The starting design was an antibody Fv modelled against a carrier domain-containing protein from Eubacterium sp. Its heavy chain lay over an acidic patch, and its light chain covered a largely hydrophobic helix face and a nearby loop.

Target sequence: MDKIYDILRRIKDMEYSEETKLFSSGIMDSFDMVMLVNLLMDEYKIKVSPAHINLENFDTPKKINDYLSRRSPLPLNQV

Starting design: VH: QVQLQESGGGLVNLGGSMTLSCVASGFDFSEYYMSWVRQTPEKTLELVAAIRRSGSATYYPDTLKGRVTISRDNAKKTLYLQMSSLNFEDTALYYCARINSLKENTDYWGQGTTVTVSS VL: DIELTQSPPSLPVSLGDQVSISCRSSQSLDSSFGFILLHWYLQKPGQSPKLVIYKVSERSSGVPDRFSGSGSGTDFTLKISRVAAEDLGLYFCSQMIFLPFTFGSGTKLEIK

The predicted pose of the binder on its target:
Amino acid sequence: MDKIYDILRRIKDMEYSEETKLFSSGIMDSFDMVMLVNLLMDEYKIKVSPAHINLENFDTPKKINDYLSRRSPLPLNQV
Amino acid sequence: QVQLQESGGGLVNLGGSMTLSCVASGFDFSEYYMSWVRQTPEKTLELVAAIRRSGSATYYPDTLKGRVTISRDNAKKTLYLQMSSLNFEDTALYYCARINSLKENTDYWGQGTTVTVSS
Amino acid sequence: DIELTQSPPSLPVSLGDQVSISCRSSQSLDSSFGFILLHWYLQKPGQSPKLVIYKVSERSSGVPDRFSGSGSGTDFTLKISRVAAEDLGLYFCSQMIFLPFTFGSGTKLEIK
Repeated sequence: MDKIYDILRRIKDMEYSEETKLFSSGIMDSFDMVMLVNLLMDEYKIKVSPAHINLENFDTPKKINDYLSRRSPLPLNQV
Repeated sequence: QVQLQESGGGLVNLGGSMTLSCVASGFDFSEYYMSWVRQTPEKTLELVAAIRRSGSATYYPDTLKGRVTISRDNAKKTLYLQMSSLNFEDTALYYCARINSLKENTDYWGQGTTVTVSS
Repeated sequence: DIELTQSPPSLPVSLGDQVSISCRSSQSLDSSFGFILLHWYLQKPGQSPKLVIYKVSERSSGVPDRFSGSGSGTDFTLKISRVAAEDLGLYFCSQMIFLPFTFGSGTKLEIK
């Protein structure tokens, strides 16, 4: 979770909670999402398919964390 | 009216360095992601770098990492590209391009500035 | 990187013709987050690229309705129903779903 919040603050510097609606609220736009996905792939060393780029996976920090857990067999806060 | 004007191109020796500039007007520069896109002599378009509104986040293609730096001065409404260790493949027309986050495209491009790498 | 392959690379036409330009992506661009980020640009001789169609089918401001775009997945098409002289030039498709943004190989629309 801490890495996710750090990445989000680089894109838009504000306070976030697990339930903050990032995209459906209009806080972030579609290009912010392109940058977010790029930063997440670099940080977590994963690939994200275009089909996975949706509100179900990315609209809140909690959803992002859950998505990253499904792409990695290890919890997100482990190296 | 949106305007982007690139400068700083010219002839440069193999292995040399140079800095390109792009002066923006007609829009709120600090609210837009910006990019450099180059067009090779074969007319291929390639992203060179992109930068967030505040400048806190940047992107470079893997083939250019370590040789290029994008930066911006929002007070001067100016975008920069620093390039080093130039090779023949860097010969191109370099465009400054605004990223429209709402339409999610590069909606305005400058006229470009030509970089020619020679021996 | 997502490769975009355009066909044909050159398209000779007569004014008034209806034409289609194809763009094929190396992987699906389908996403349910907003829209498909596939765009079309026209570069006239001696000019910079200008946006014609964005998000597959949306015309940019000032673009006449003879331009239309369609497609999904990996296959996309730009159609021009009645080619005018101002439509001639080099067309690029582009994707902006992943960094780096990539551009198609280009299609030159020219008078036969």

All structures and binding effects here were predicted by computation, not measured. Numbering is sequential along each chain. Antibody residues are labelled heavy or light, and unlabelled residues are the target's.

Step 1 introduced light F33I + F98Y + F101P. Light F33 had contacted M33 and I53 to L55, light F98 a patch including V37, M41 and P50, and light F101 the F31 ring. This form was predicted to perform far worse than its parent, the starting design. It could not be placed reliably, perhaps because hydrophobic packing was disturbed.

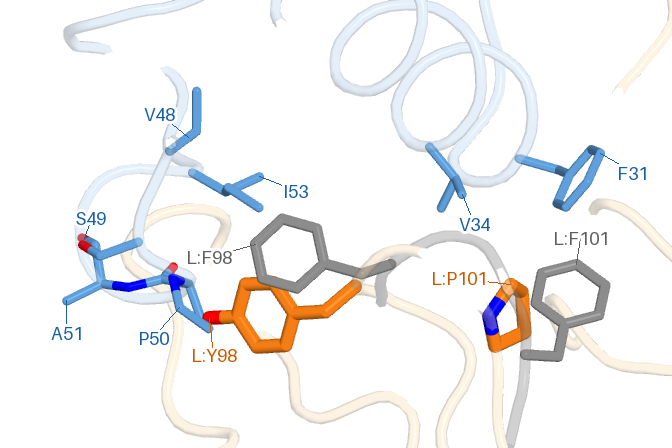
Light F98Y + F101P, overlaid on the parent's pose near F31, P50 and I53, with old side chains gray, new ones orange and target residues blue. In every panel, a dashed line is a polar contact in that particular model; the text goes by what most predictions agree on, which may be fewer bonds.

Step 2 made light M96S, in CDR-L3, where methionine had grazed F31 and V34. The predicted outcome was a gain, and the variant became the parent. Serine only brushed V34, so contacts did not explain the gain, though a smaller residue may have eased crowding.

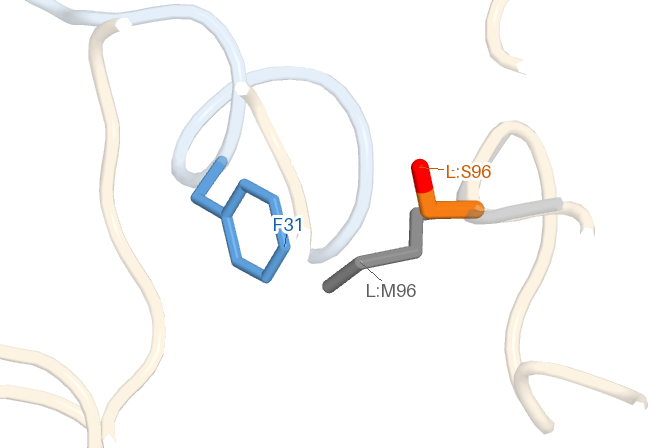
Light M96S beside F31.

Step 3 combined heavy I99L, which had rested against F31, with light L99F, against V34, M35 and N38. The predicted verdict was improvement, and both were carried forward. Each kept its partners, while heavy S101 gained F31, light F101 gained V34 and heavy Y33 lost M35. Either replacement may have fitted the helix face better.

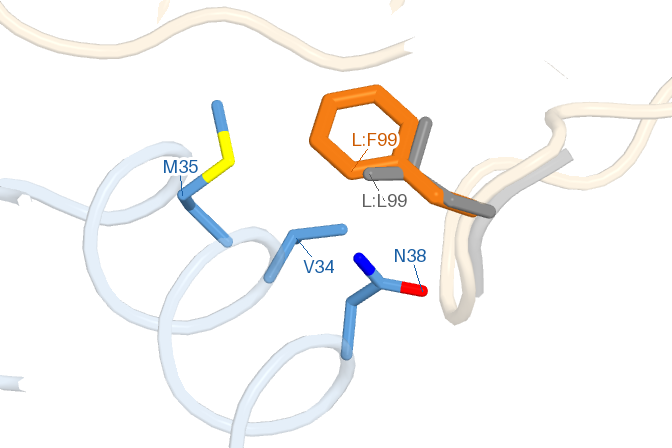
Light L99F with V34, M35 and N38.

Step 4 paired heavy N105A, at the fringe of F31, with light F101L, which had contacted F31 and V34. The variant was predicted to engage the target more tightly and became the parent. Light L101 retained F31, and heavy Y33 gained a hydrogen bond to the F31 backbone. Smaller side chains may have let that ring settle.

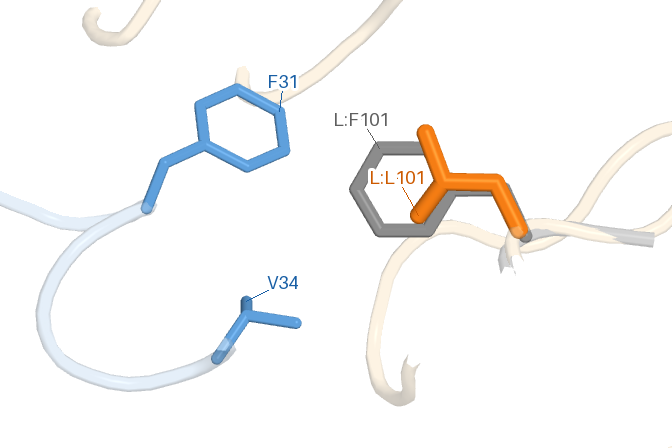
Light F101L with F31 and V34.

Step 5 tested heavy Y33I + light L29Y. The tyrosine had packed and hydrogen-bonded with F31 and D32, while the leucine had skimmed P50. This form was predicted to perform far worse than the parent. No dependable pose emerged, and although isoleucine lacks tyrosine's hydroxyl, either mutation could have been responsible.

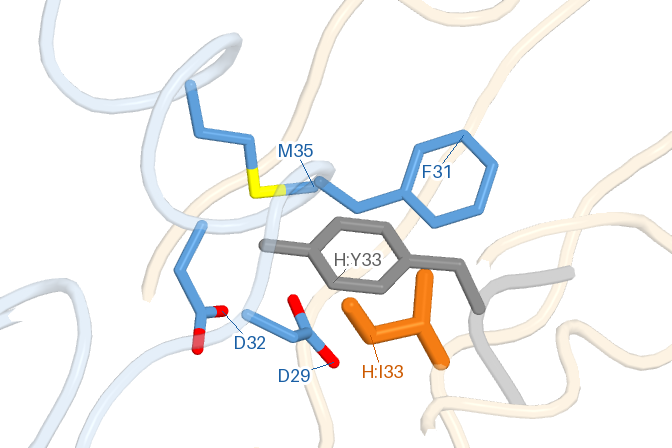
Heavy Y33I near F31, D32 and M35.

Step 6 joined heavy L99F, against F31, with light I97T + F98R, which had covered P50 and I53 and, for light F98, also V37, M41, V48 and S49. The predicted outcome was a large loss. The pose was uncertain, but placing a charge in that hydrophobic patch was one plausible cause.

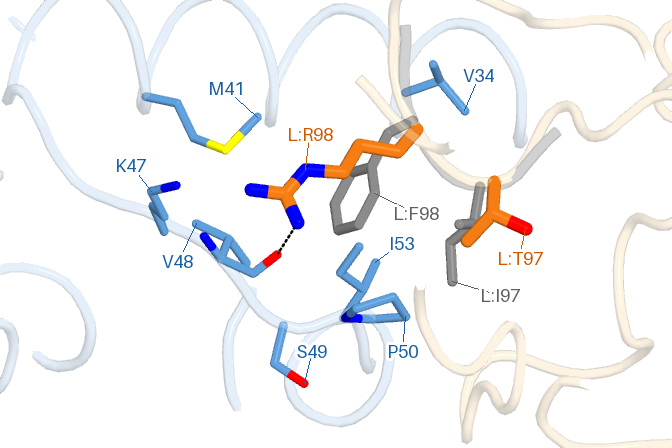
Light I97T + F98R near M41, P50 and I53.

Step 7 introduced heavy S56I + light L29K, replacing a hydrogen bond to the I11 backbone and a marginal contact with P50. The predicted verdict was severe impairment. Isoleucine only grazed R10, lysine found no stable partner, and light D30 and S32 lost their bonds to A51. The lysine may have unsettled CDR-L1.

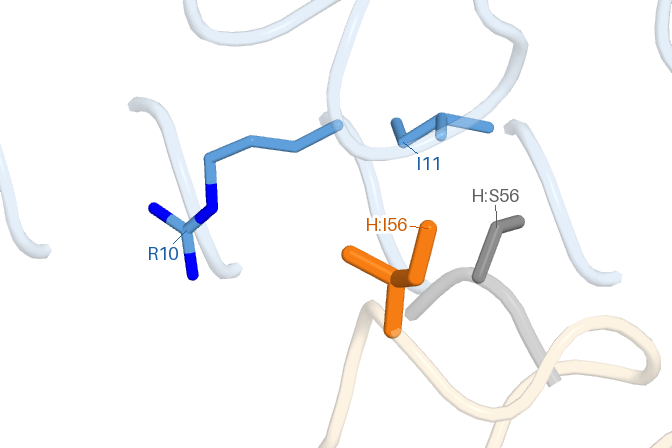
Heavy S56I with R10 and I11.

Step 8 made heavy R52N + light S32G + F33L. The arginine had bonded to the I11 backbone and D32 but lay near the like-charged K12. Light S32 had bonded to A51 and N54, and light F33 had contacted I53 and N54. The variant was predicted to bind more tightly and became the parent. Asparagine kept the I11 bond without the repulsion. Light G32 bonded backbone to backbone with P50 and I53, as light L33 did with I53 while also reaching L55. Either charge relief or closer loop pairing could have helped.

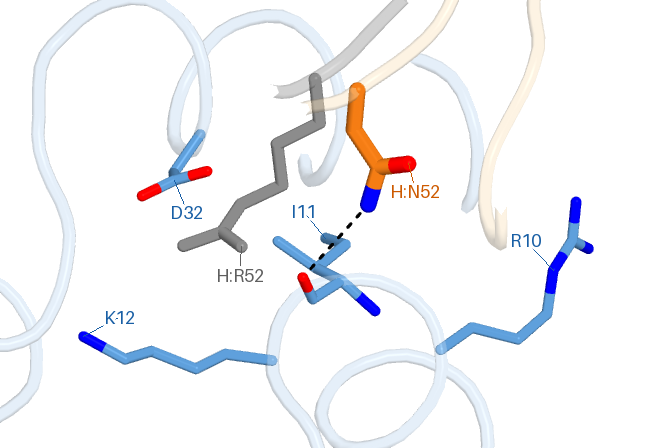
Heavy R52N among R10, I11, K12 and D32.

Step 9 tested heavy L99I + light D30E + G32S, at positions that had respectively contacted F31, skimmed P50 and A51, and paired with the P50 and I53 backbone. This form was predicted to perform worse than the parent. Glutamate had no lasting contact, light S32 and L33 lacked the backbone pairing, and heavy S101 lost its S30 bond. Glycine may have allowed a closer loop fit.

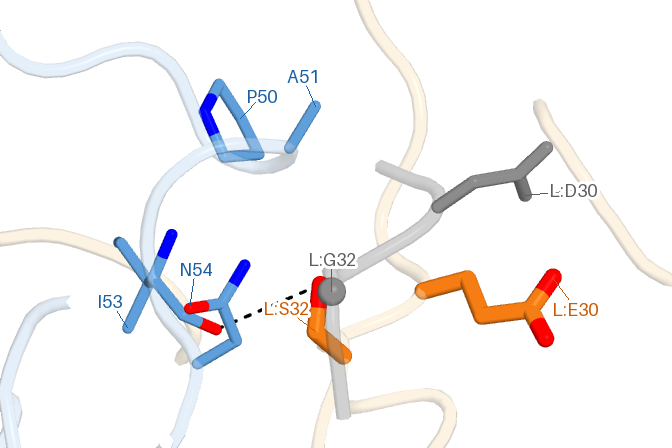
Light D30E + G32S near P50, I53 and N54.

Step 10 introduced heavy S56Y + S101G + E104S. These had respectively bonded to R10, bonded to D29 and S30, and leaned on S30. The predicted outcome was a wash, and the parent was retained. Backbone bonds to R10 and S30 survived, and heavy S104 bonded to S30, possibly offsetting the lost D29 contact.

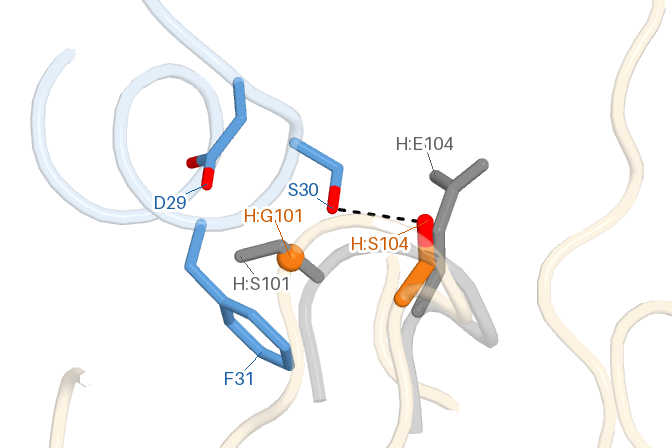
Heavy S101G + E104S with D29, S30 and F31.

Step 11 made light D30Q + S31L + L33M. The first two had lain loosely near P50 and A51, and the third against I53, N54 and L55. The predicted verdict was little change, so none was kept. Methionine reproduced the leucine's contacts, while light L31 packed against P50 and I53, perhaps balancing light F98's loss of S49.

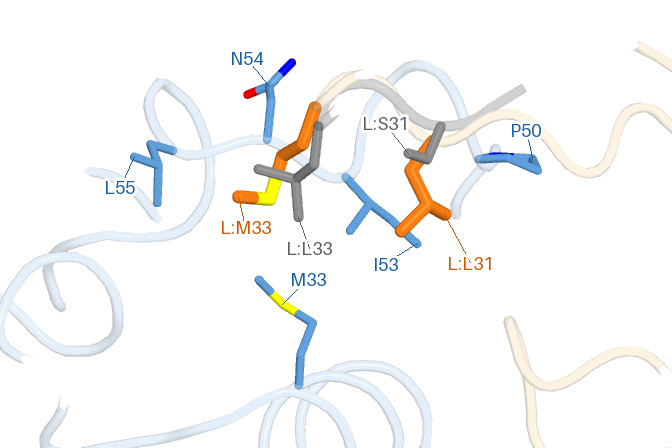
Light S31L + L33M near P50, I53 and L55.

Step 12 combined heavy L99I, against F31, with light D30H + I97S, which had respectively grazed and rested on P50. The variant was predicted to engage the target less tightly than the parent. Light S97 left P50, and heavy S101 lost its D29 packing and S30 bond. The same heavy S101 losses in step 9 suggested that leucine at heavy 99 supported CDR-H3 better.

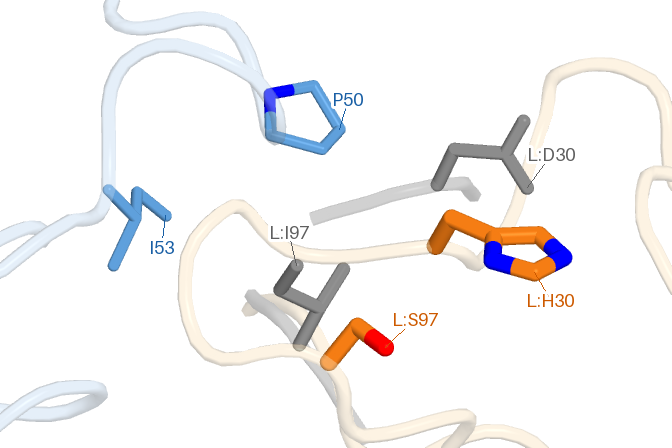
Light D30H + I97S with P50 and I53.

Step 13 tested heavy Y59D + L99P, which had contacted N38 and F31 respectively. This form was predicted to perform far worse than the parent. Aspartate bonded to N38 and proline still met F31, but heavy S101 again lost its S30 bond. Proline may have distorted CDR-H3, or the charge may have been unwelcome beside M35.

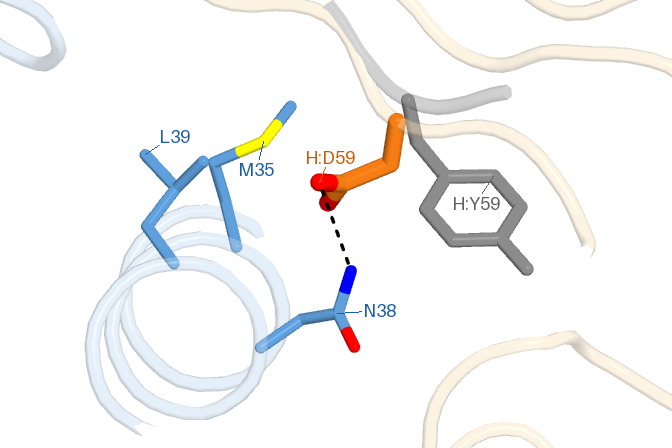
Heavy Y59D near M35, N38 and L39.

Step 14 introduced light S96N + F99W, which had lain against F31 and against V34, M35 and N38 respectively. The predicted outcome was a loss. Asparagine made only glancing contacts, tryptophan missed N38, and light F98 gave up V37 while gaining M41. The larger pair may have crowded the helix face.

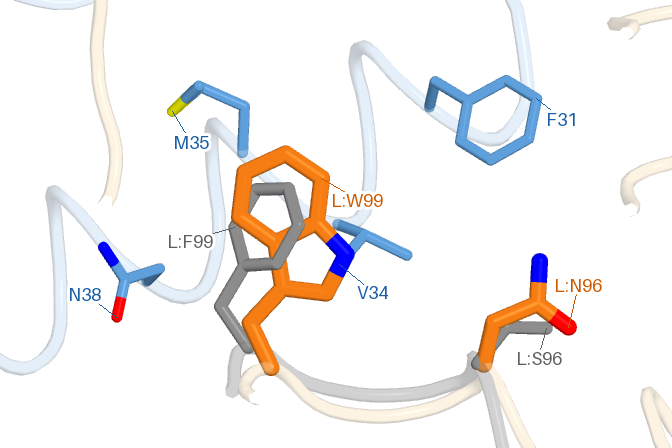
Light S96N + F99W with F31, V34, M35 and N38.

Step 15 paired heavy Y33N, which had contacted F31, D32 and M35, with light L29F, at the edge of P50. The predicted verdict was severe impairment. Asparagine kept only F31, and heavy R53 lost its salt bridge to D32. Light F29 packed against P50, but light G32 lost its bond there, so both sites may have suffered.

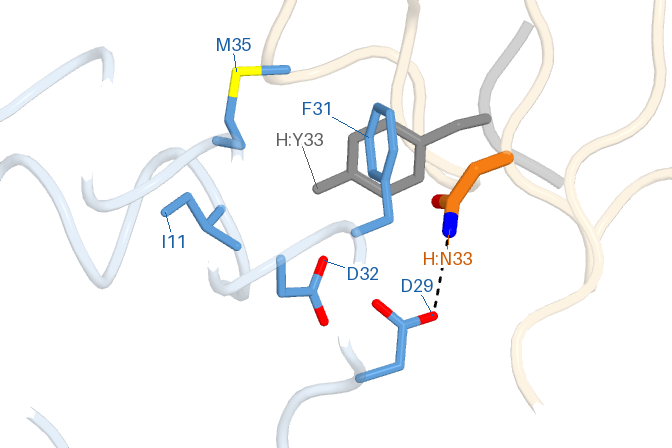
Heavy Y33N near F31, D32 and M35.

Step 16 made heavy E104N + light S28K, which had respectively leaned on S30 and skimmed P50. The variant was predicted to bind about as tightly as the parent, which was retained. Asparagine added F31 and lysine stayed peripheral, while light S96 and I97 lost packing, possibly cancelling any benefit.

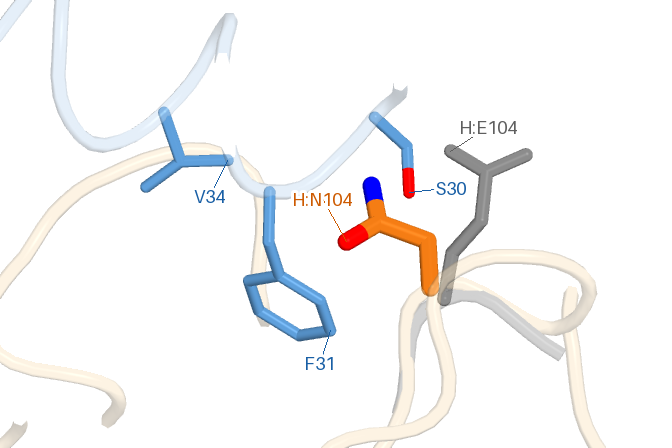
Heavy E104N with S30, F31 and V34.

Step 17 tested heavy Y33L alone, replacing the tyrosine that had contacted F31 and M35 and hydrogen-bonded to D32. This form was predicted to perform worse than the parent. Leucine retained only F31, suggesting that tyrosine's reach and hydroxyl mattered. The larger losses in steps 5 and 15 may have partly reflected their light L29 mutations.

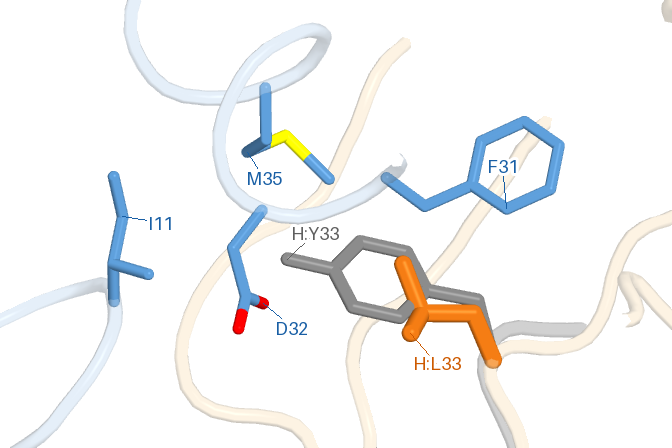
Heavy Y33L near F31, D32 and M35.

The best design was the step 8 variant, carrying heavy R52N + I99L + N105A and light S32G + F33L + M96S + L99F + F101L. It was predicted to bind far better than the start, with a confidently modelled interface.

Final design: VH: QVQLQESGGGLVNLGGSMTLSCVASGFDFSEYYMSWVRQTPEKTLELVAAINRSGSATYYPDTLKGRVTISRDNAKKTLYLQMSSLNFEDTALYYCARLNSLKEATDYWGQGTTVTVSS VL: DIELTQSPPSLPVSLGDQVSISCRSSQSLDSGLGFILLHWYLQKPGQSPKLVIYKVSERSSGVPDRFSGSGSGTDFTLKISRVAAEDLGLYFCSQSIFFPLTFGSGTKLEIK

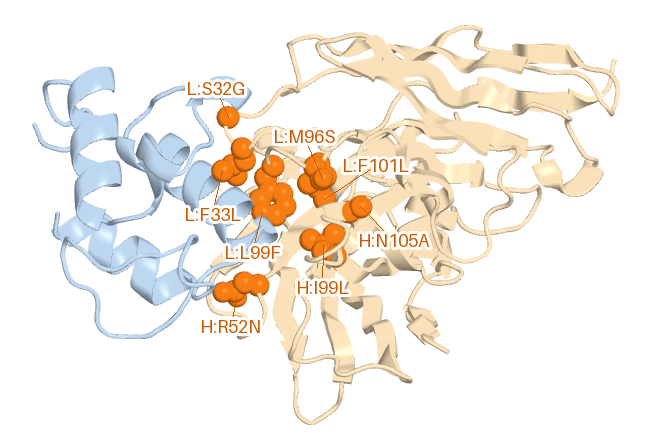
The final complex, with the target pale blue, the binder pale orange and side chains that differ from the start as orange spheres.

Overall, the predictions favored surrounding F31 with leucines at heavy 99 and light 101 and a small serine at light 96, and covering the surface from V34 to I53 with phenylalanines at light 98 and 99. At D29 and D32 they favored tyrosine at heavy 33 and retained the untested heavy R53 salt bridges. They also favored a neutral hydrogen-bonding residue at heavy 52, near K12, and glycine at light 32 followed by leucine or methionine, pairing with the backbone around I53. Heavy 101 and 104 appeared tolerant.

The predictions argued against replacing heavy Y33. Less certainly, because these mutations came in groups, they disfavored replacing light L29 or F98, polar residues at light 97, tryptophan at light 99, aspartate at heavy 59, and proline at heavy 99 or light 101.